A minibinder for the nucleotide exchange domain of elongation factor EF1B

The target is the guanine nucleotide exchange domain protein of translation elongation factor EF1B beta/delta, from a Phaeosphaeriaceae fungus: MSTPTPTPKPTPKTLVTLSIAPYSASTPIDSLKSHVLAITHDGLVWGNSSYVDVGFGIQKLHQNVVIEDTVSLEDLQEEIEGLGNGEWVQSTDVEGMQKI

The starting binder has 68 residues: RPPLKPPFRWVEEDGREILPRPDPEEAGREVLRRLRARGERDFVARAEAMSPAEIYENYRKMYEAFVQ

In silico complex, binder last:
Amino acid sequence: MSTPTPTPKPTPKTLVTLSIAPYSASTPIDSLKSHVLAITHDGLVWGNSSYVDVGFGIQKLHQNVVIEDTVSLEDLQEEIEGLGNGEWVQSTDVEGMQKI
Amino acid sequence: RPPLKPPFRWVEEDGREILPRPDPEEAGREVLRRLRARGERDFVARAEAMSPAEIYENYRKMYEAFVQ
């Protein structure tokens, strides 16, 4: 769960849109989403989620997240890619990054 | 650590286009042939349950989703 405490001063933050591709249509996409949202780190706040149909009966998870400079995006992507004992996520890609 | 494999790059991984054909049915048959050649078992199984035109449409959708 993200911390409920707001920052009282301007802390550098980045809005990242992640595209999280499952291995197959058999990947439980709703469970994948729930496990992603359960990842917590200081300086990480999850945003909106959406599903994108990518063909062959497969959906991606598009997931917004706001991170402070102390959160390693590469480490976060690795953490997500490890979900489902490494069997749920084919890849994660950064669709966009915007300093906020 | 080992790189994760994408499902595959559909077009122009080496600069060549997979599907120069205007006919969706011919294009879909070509996609299936290429999936088989690459050993993409899960995608082959799904494609074999589709018409060739459906295979092509699903390929285009996946290409757009992974080439962005």
């Amino acid at each position: 769960m993200s911390t409920p405490t707001p920052t009282p001063k301007p802390t550098p933050k980045t809005l990242v849109t992640l595209s999280i591709a499952p291995y197959s249509a058999s990947t439980p996409i709703d469970s994948l989403k729930s496990h992603v949202l359960a990842i917590t780190h200081d300086g990480l706040v999850w945003g909106n989620s959406s599903y994108v149909d990518v063909g062959f009966g497969i959906q991606k998870l598009h997931q917004n997240v706001v991170i402070e400079d102390t959160v390693s995006l590469e480490d976060l992507q690795e953490e997500i890619e490890g979900l489902g004992n490494g069997e749920w996520v084919q890849s994660t890609d950064v669709e966009g990054m915007q300093k906020i | 650590r080992p790189p994760l494999k994408p499902p595959f790059r559909w077009v122009e991984e080496d600069g060549r286009e997979i599907l120069p054909r205007p006919d969706p049915e011919e294009a879909g048959r070509e996609v299936l042939r290429r999936l088989r050649a690459r050993g993409e078992r899960d995608f082959v199984a799904r494609a074999e349950a589709m018409s060739p035109a459906e295979i092509y449409e699903n390929y285009r959708k996946m290409y757009e989703a992974f080439v962005q």

The site centres on a target loop bearing Phe56, with Asp53, Val54, Gly55, Ile58 and Lys60 on the flanking strands. The binder's third helix meets this loop through Phe43 and Arg46, followed by Met50, and its fourth helix through Asn58, Lys61, Leu-sized Met62, Ala65 and Phe66. Binder Lys61 initially forms a salt bridge with target Asp53.

All structures and binding outcomes here are computed, and none rests on a measurement. Mutations are always in the binder, and each variant is built on and compared with the template, the best design so far.

The first variant has arginine in place of Pro2, tyrosine in place of Phe8 and arginine in place of Ala49, none of which held a steady contact. The combination is predicted to be highly advantageous and becomes the template. Arg2 pairs with target Glu81, Tyr8 lies against target Pro22, Tyr23, Ser24, Ile58 and Gln90, and binder Pro7 settles on Tyr23 and Ser24. Arg49 stays uninvolved. The N-terminal loop seems to supply a second anchor, though no single mutation can be credited.

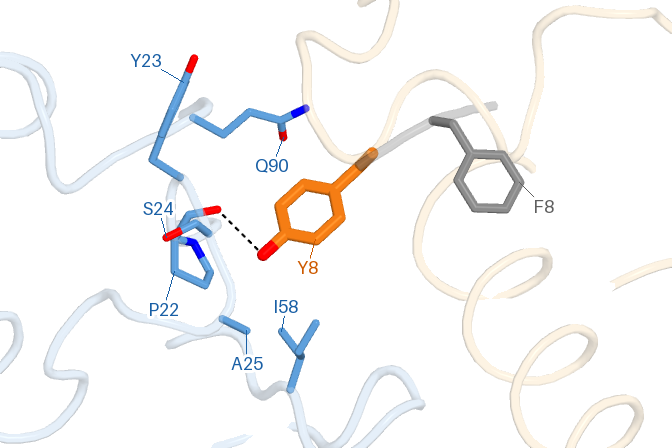
Tyrosine (orange) in place of Phe8 (gray, overlaid from the old binder), with target Pro22, Tyr23, Ser24 and Gln90 in blue. Here and below, any dashes link polar atoms that lie close in one sampled model; the text goes by what most predictions agree on, which may be fewer bonds.

Next come alanine in place of Arg16, leucine in place of Val31 and leucine in place of Met62. Only Met62 touched the target, packing on Val54 and Phe56 and sharing a backbone hydrogen bond with Val54. By the model, this variant is much less likely to bind. Leu62 keeps the hydrogen bond and Phe56 but loses the Val54 packing, while binder Arg2 and Lys5 release target Glu81 and Gln90. These distant losses suggest a shift in the binder's seating, of uncertain origin.

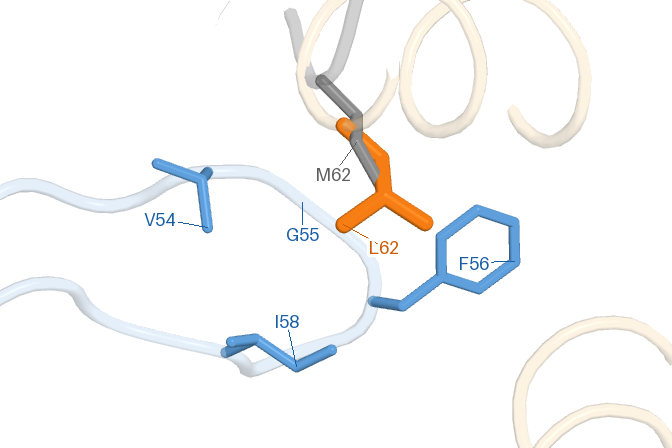
Leucine in place of Met62, beside target Val54 and Phe56.

Another variant carries methionine in place of Arg46, phenylalanine in place of Met50 and aspartate in place of Lys61. Arg46 and Met50 covered target Phe56, the arginine also hydrogen bonding to its backbone, and Lys61 lay on target Val54 and Gly55. The set is expected to hurt badly, and no reliable complex emerges. Methionine cannot replace the arginine's hydrogen bond, and aspartate may be repelled by target Asp53.

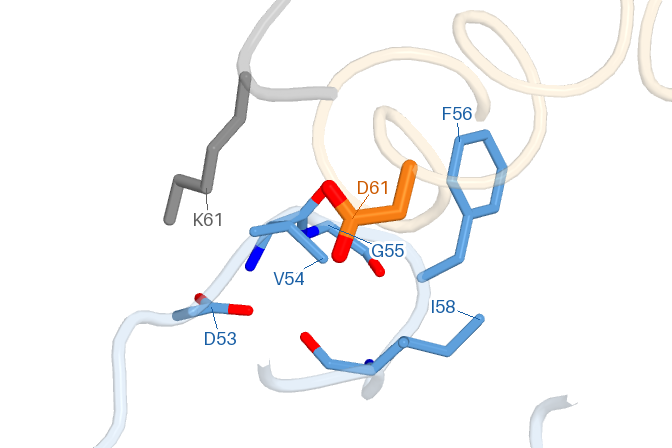
Aspartate in place of Lys61, overlaid on the template pose near target Asp53, Val54 and Gly55.

Leucine in place of Arg2, arginine in place of Lys5, arginine in place of Pro6 and alanine in place of Lys61 are tried together. Arg2 paired with target Glu81, Lys5 held Gln90, Pro6 grazed Tyr23 and Gln90, and Lys61 covered Val54 and Gly55. The result is predicted to be severely damaging, with no dependable placement. Losing a salt bridge, a stiffening proline and the lysine's long chain could weaken both anchors at once.

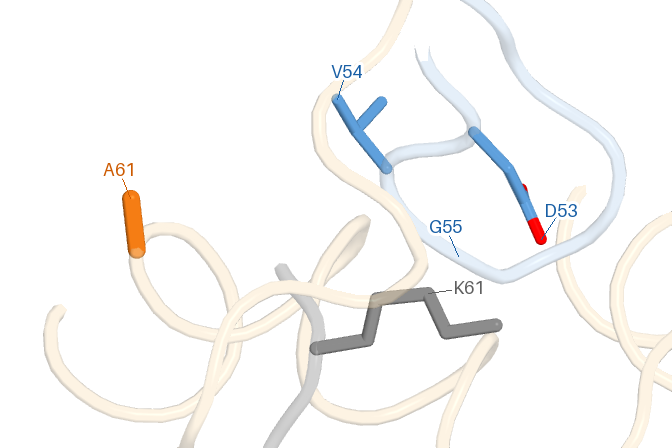
Alanine in place of Lys61, overlaid on the template pose by target Asp53, Val54 and Gly55.

The next variant puts histidine in place of Pro7, histidine in place of Lys61 and glutamate in place of Phe66. These rested, respectively, on target Tyr23 and Ser24, on Val54 and Gly55, and on Ala21, Val54 and Lys60. Binding becomes far less likely in the model, which cannot settle on a complex. Glutamate might pair with target Lys60, but is probably a poor substitute for a ring covering nonpolar surface.

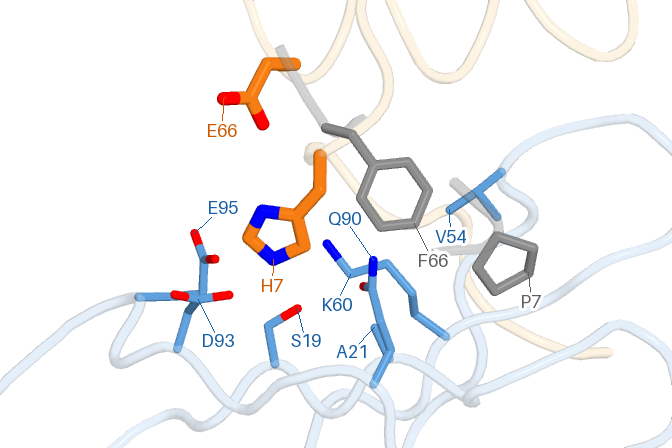
Histidine in place of Pro7 and glutamate in place of Phe66, overlaid on the template pose near target Ala21, Val54, Lys60 and Gln90.

Tyrosine in place of Arg2 is combined with valine in place of Asp42, phenylalanine in place of Met62 and isoleucine in place of Ala65. Arg2 bridged to target Glu81, Asp42 brushed Ala25, and Met62 and Ala65 sat on Val54, also reaching Phe56 and Lys60 respectively. This is expected to hurt greatly, and the binder's position becomes uncertain. Bulkier side chains at 62 and 65 may push the helix beyond backbone hydrogen bonding distance.

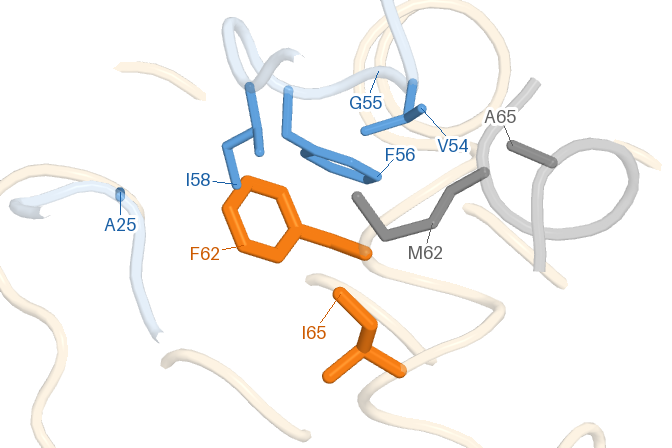
Phenylalanine in place of Met62 and isoleucine in place of Ala65, overlaid on the template pose by target Val54 and Phe56.

Then come phenylalanine in place of Tyr8, valine in place of Ile55 and glutamate in place of Lys61. Tyr8 lay along target Pro22 to Ser24, Ile58 and Gln90, Ile55 skimmed Phe56, and Lys61 met Val54 and Gly55. The model finds binding much less likely and offers no trustworthy arrangement. The missing hydroxyl may matter, since Phe8 made no lasting contact in the starting design, but an acid near target Asp53 is also suspect.

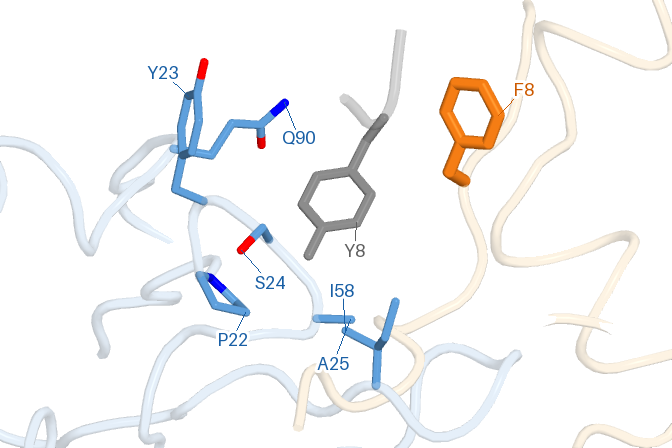
Phenylalanine in place of Tyr8, overlaid on the template pose beside target Pro22, Tyr23 and Ser24.

A further variant has glutamate in place of Pro20, leucine in place of Val31 and leucine in place of Met62. The first two positions lacked steady contacts, while Met62 engaged target Val54 and Phe56. It is predicted to be very damaging, leaving no credible complex. Contacts explain little here, and changes at 20 or 31 may disturb the binder's own fold.

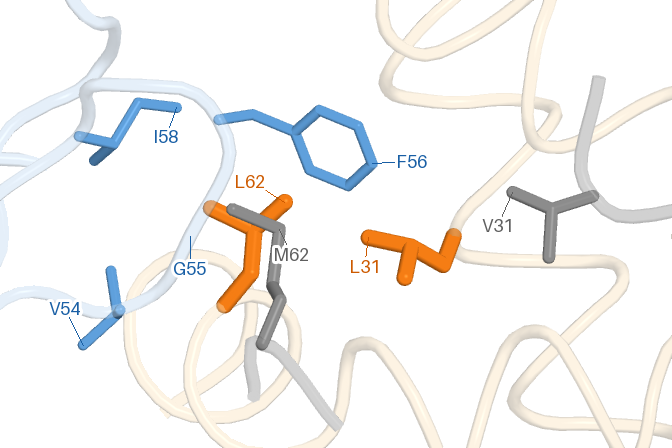
Leucine in place of Met62 and of Val31, with target Val54 and Phe56.

Tyrosine in place of Arg2 returns, with leucine in place of Phe43 and leucine in place of Tyr59. Arg2 paired with target Glu81, Phe43 packed on Phe56 and Ile58, and Tyr59 only grazed Phe56. A large loss of binding is expected, and the docking is unresolved. Besides removing a charge, these mutations shrink aromatic residues that plausibly form the pocket for Phe56.

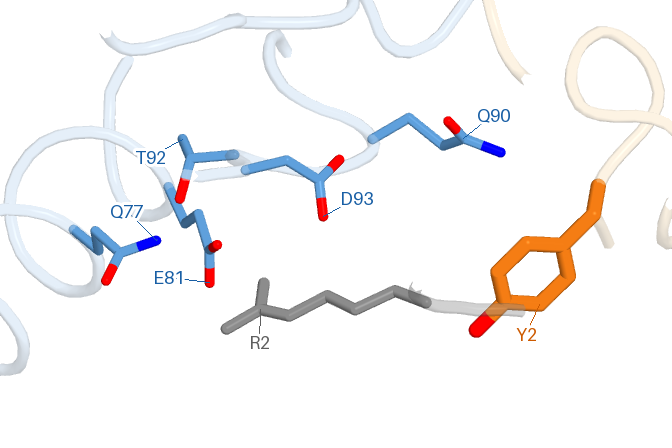
Tyrosine in place of Arg2, overlaid on the template pose near target Glu81 and Gln90.

The following variant has leucine in place of Pro6, glutamate in place of Pro7, alanine in place of Trp10 and tryptophan in place of Arg46. The prolines lay by target Tyr23, Pro7 more closely; Trp10 brushed Phe56, and Arg46 both covered and hydrogen bonded to it. These mutations are predicted to be strongly damaging, and no pose is convincing. The loop probably loses rigidity, while tryptophan is unlikely to reproduce the arginine's flexible reach.

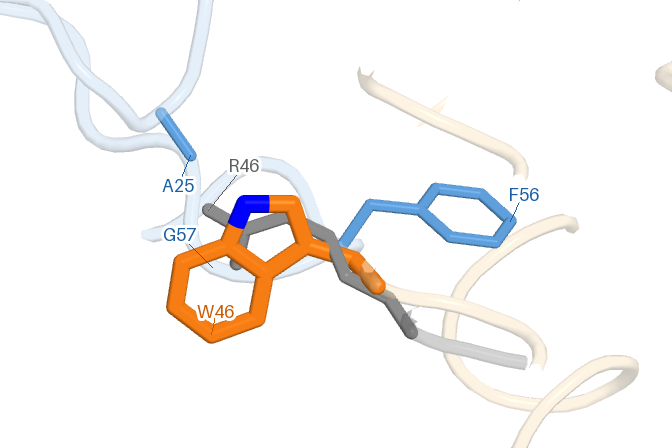
Tryptophan in place of Arg46, beside target Ala25, Phe56 and Gly57.

Arginine in place of Lys5, glutamate in place of Pro6 and threonine in place of Asn58 make up the next set. Lys5 held target Gln90, with Pro6 lightly alongside, and Asn58 packed on Gly55 and Phe56 while hydrogen bonding to the Phe56 backbone. The variant is far less likely to bind, by the model, and cannot be placed reliably. Threonine is polar, but may be too short to make that bond.

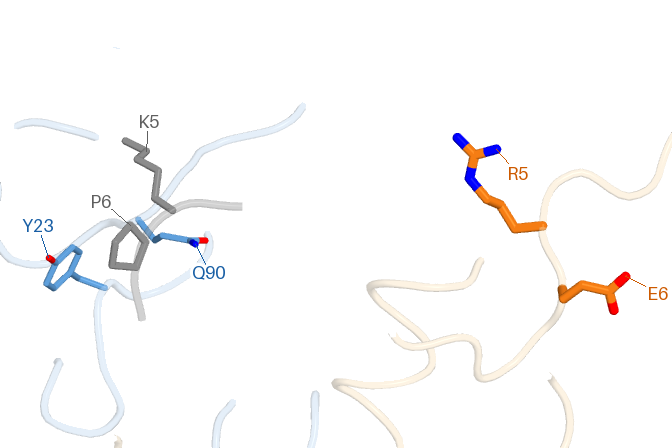
Arginine in place of Lys5 and glutamate in place of Pro6, overlaid on the template pose by target Tyr23 and Gln90.

Another set brings phenylalanine in place of Arg2, which paired with target Glu81, phenylalanine in place of Met50 and leucine in place of Asn58, both of which contacted target Phe56. It is expected to hurt substantially, with no well-defined complex. Leucine resembles asparagine in size but cannot hydrogen bond through its side chain, so the added hydrophobicity may leave the target's backbone unsatisfied.

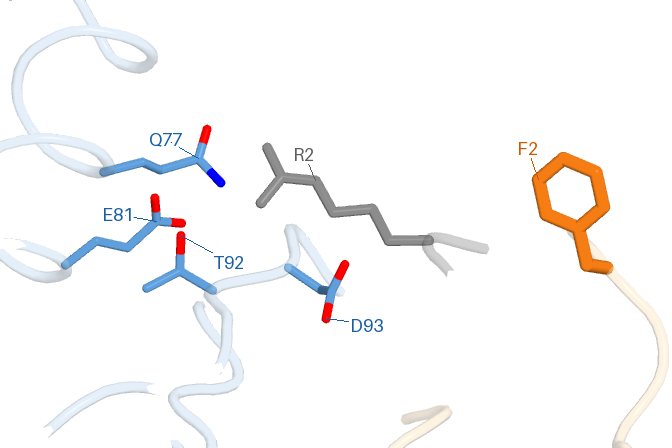
Phenylalanine in place of Arg2, overlaid on the template pose near target Gln77 and Glu81.

Next are isoleucine in place of Asp14, alanine in place of Arg16, leucine in place of Ile18 and leucine in place of Met62. Only Met62 had steady partners, target Val54 and Phe56. This variant is predicted to be advantageous and becomes the template. Leu62 keeps all the methionine's contacts, and the other new residues remain off the interface. Binder Arg2 reaches target Ser91, Lys5 hydrogen bonds to the Gly86 backbone and Phe43 gains Ala25, although Tyr8 leaves Ile58.

The benefit may be indirect, through the binder's first helix. Since Ala16 and Leu62 are acceptable here, suspicion for the earlier setbacks with Leu62 shifts to Leu31, present in both.

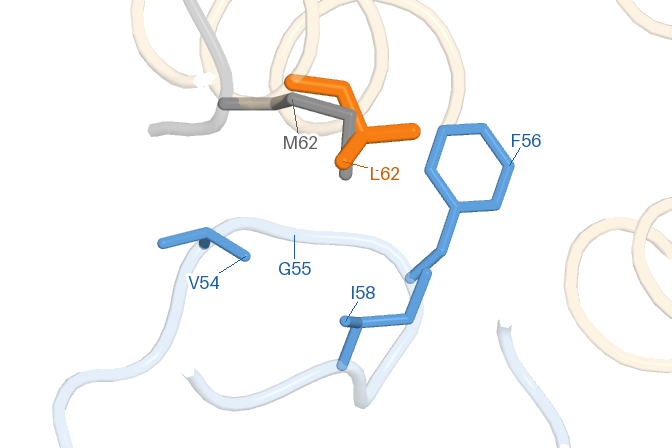
Leucine in place of Met62, with target Val54, Gly55, Phe56 and Ile58.

This template receives proline in place of Arg46, isoleucine in place of Met50, phenylalanine in place of Tyr59 and asparagine in place of Lys61. Arg46 hydrogen bonded to the backbone of target Ala25 and Phe56, Met50 packed on Phe56, Tyr59 grazed it, and Lys61 covered Val54. The change is expected to hurt considerably. Pro46 touches Phe56 without the hydrogen bonds, Ile50 loses contact, Asn61 scarcely reaches Val54, and Leu62 slips off it. Binder Ala47, Ile55 and Phe59 now pack on Phe56, but this evidently does not compensate.

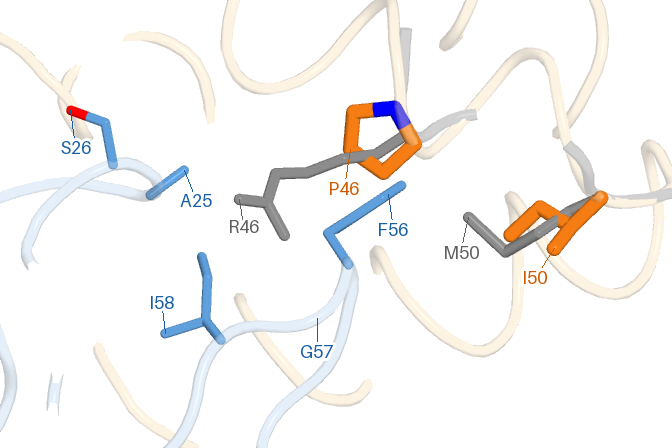
Proline in place of Arg46 and isoleucine in place of Met50, around target Ala25 and Phe56.

Serine in place of Pro3, glutamine in place of Leu4, glutamine in place of Ala47 and arginine in place of Lys61 follow. The Pro3 backbone hydrogen bonded to target Gln90, Leu4 and Ala47 skimmed Gln90 and Phe56 respectively, and Lys61 rested on Val54. The model rates binding far less likely and finds no secure pose. Keeping a positive charge at 61 is not enough, perhaps because the loop loosens or Gln47 crowds Phe56.

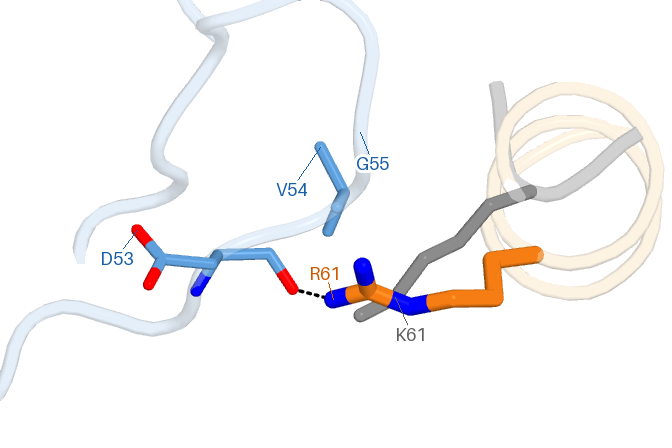
Arginine in place of Lys61, near target Asp53, Val54 and Gly55.

Valine in place of Leu4 is joined by arginine in place of Tyr8 and alanine in place of Lys61. Leu4 brushed target Gln90 and Lys61 covered Val54, while Tyr8 packed on Tyr23, Ser24 and Gln90 and hydrogen bonded to the Pro22 and Ser24 backbone. The variant is predicted to be highly damaging, and its binding mode is undetermined. Arginine can donate hydrogen bonds, but probably cannot fill the space of the aromatic ring.

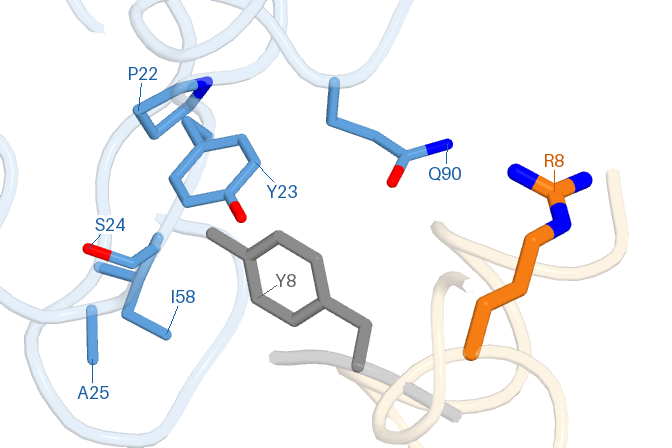
Arginine in place of Tyr8, overlaid on the template pose beside target Pro22, Tyr23, Ser24 and Gln90.

The best design carries Arg2, Tyr8, Ile14, Ala16, Leu18, Arg49 and Leu62. It has a confidently modelled interface and is much more likely to bind than the start, by the model: RRPLKPPYRWVEEIGAELLPRPDPEEAGREVLRRLRARGERDFVARAERMSPAEIYENYRKLYEAFVQ

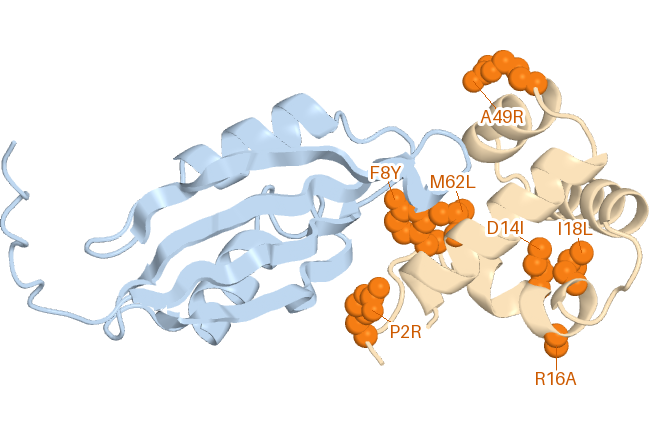
The final complex, with the target pale blue, the binder pale orange and the mutated side chains as orange spheres.

The predictions favor a binder that holds this target in two places. Around target Phe56, they favor aromatic Trp10 and Phe43, flexible Met50 and a medium-sized hydrophobic residue at 62, with Arg46 and Asn58 hydrogen bonding to the target backbone. Along target Val54, they favor the long chain of Lys61, a small Ala65 and an aromatic Phe66.

The second hold is the binder's proline-rich N-terminal loop, where Pro3, Lys5, Pro7 and Tyr8 engage target Pro22 to Ser24 and the region around Gln90. Tyrosine suits position 8 by combining a ring with a hydroxyl. Arginine is favored at 2, though its steady partner in the final model is target Ser91 rather than Glu81.

Because mutations always come in groups, the cautions are inferences. The predictions disfavor replacing Lys61 or the loop prolines, trading Arg2, Arg46 or Asn58 for nonpolar residues, adding bulk at 62 and 65, and putting leucine at 31. Extra nonpolar contact is not expected to make up for lost hydrogen bonds to the target backbone.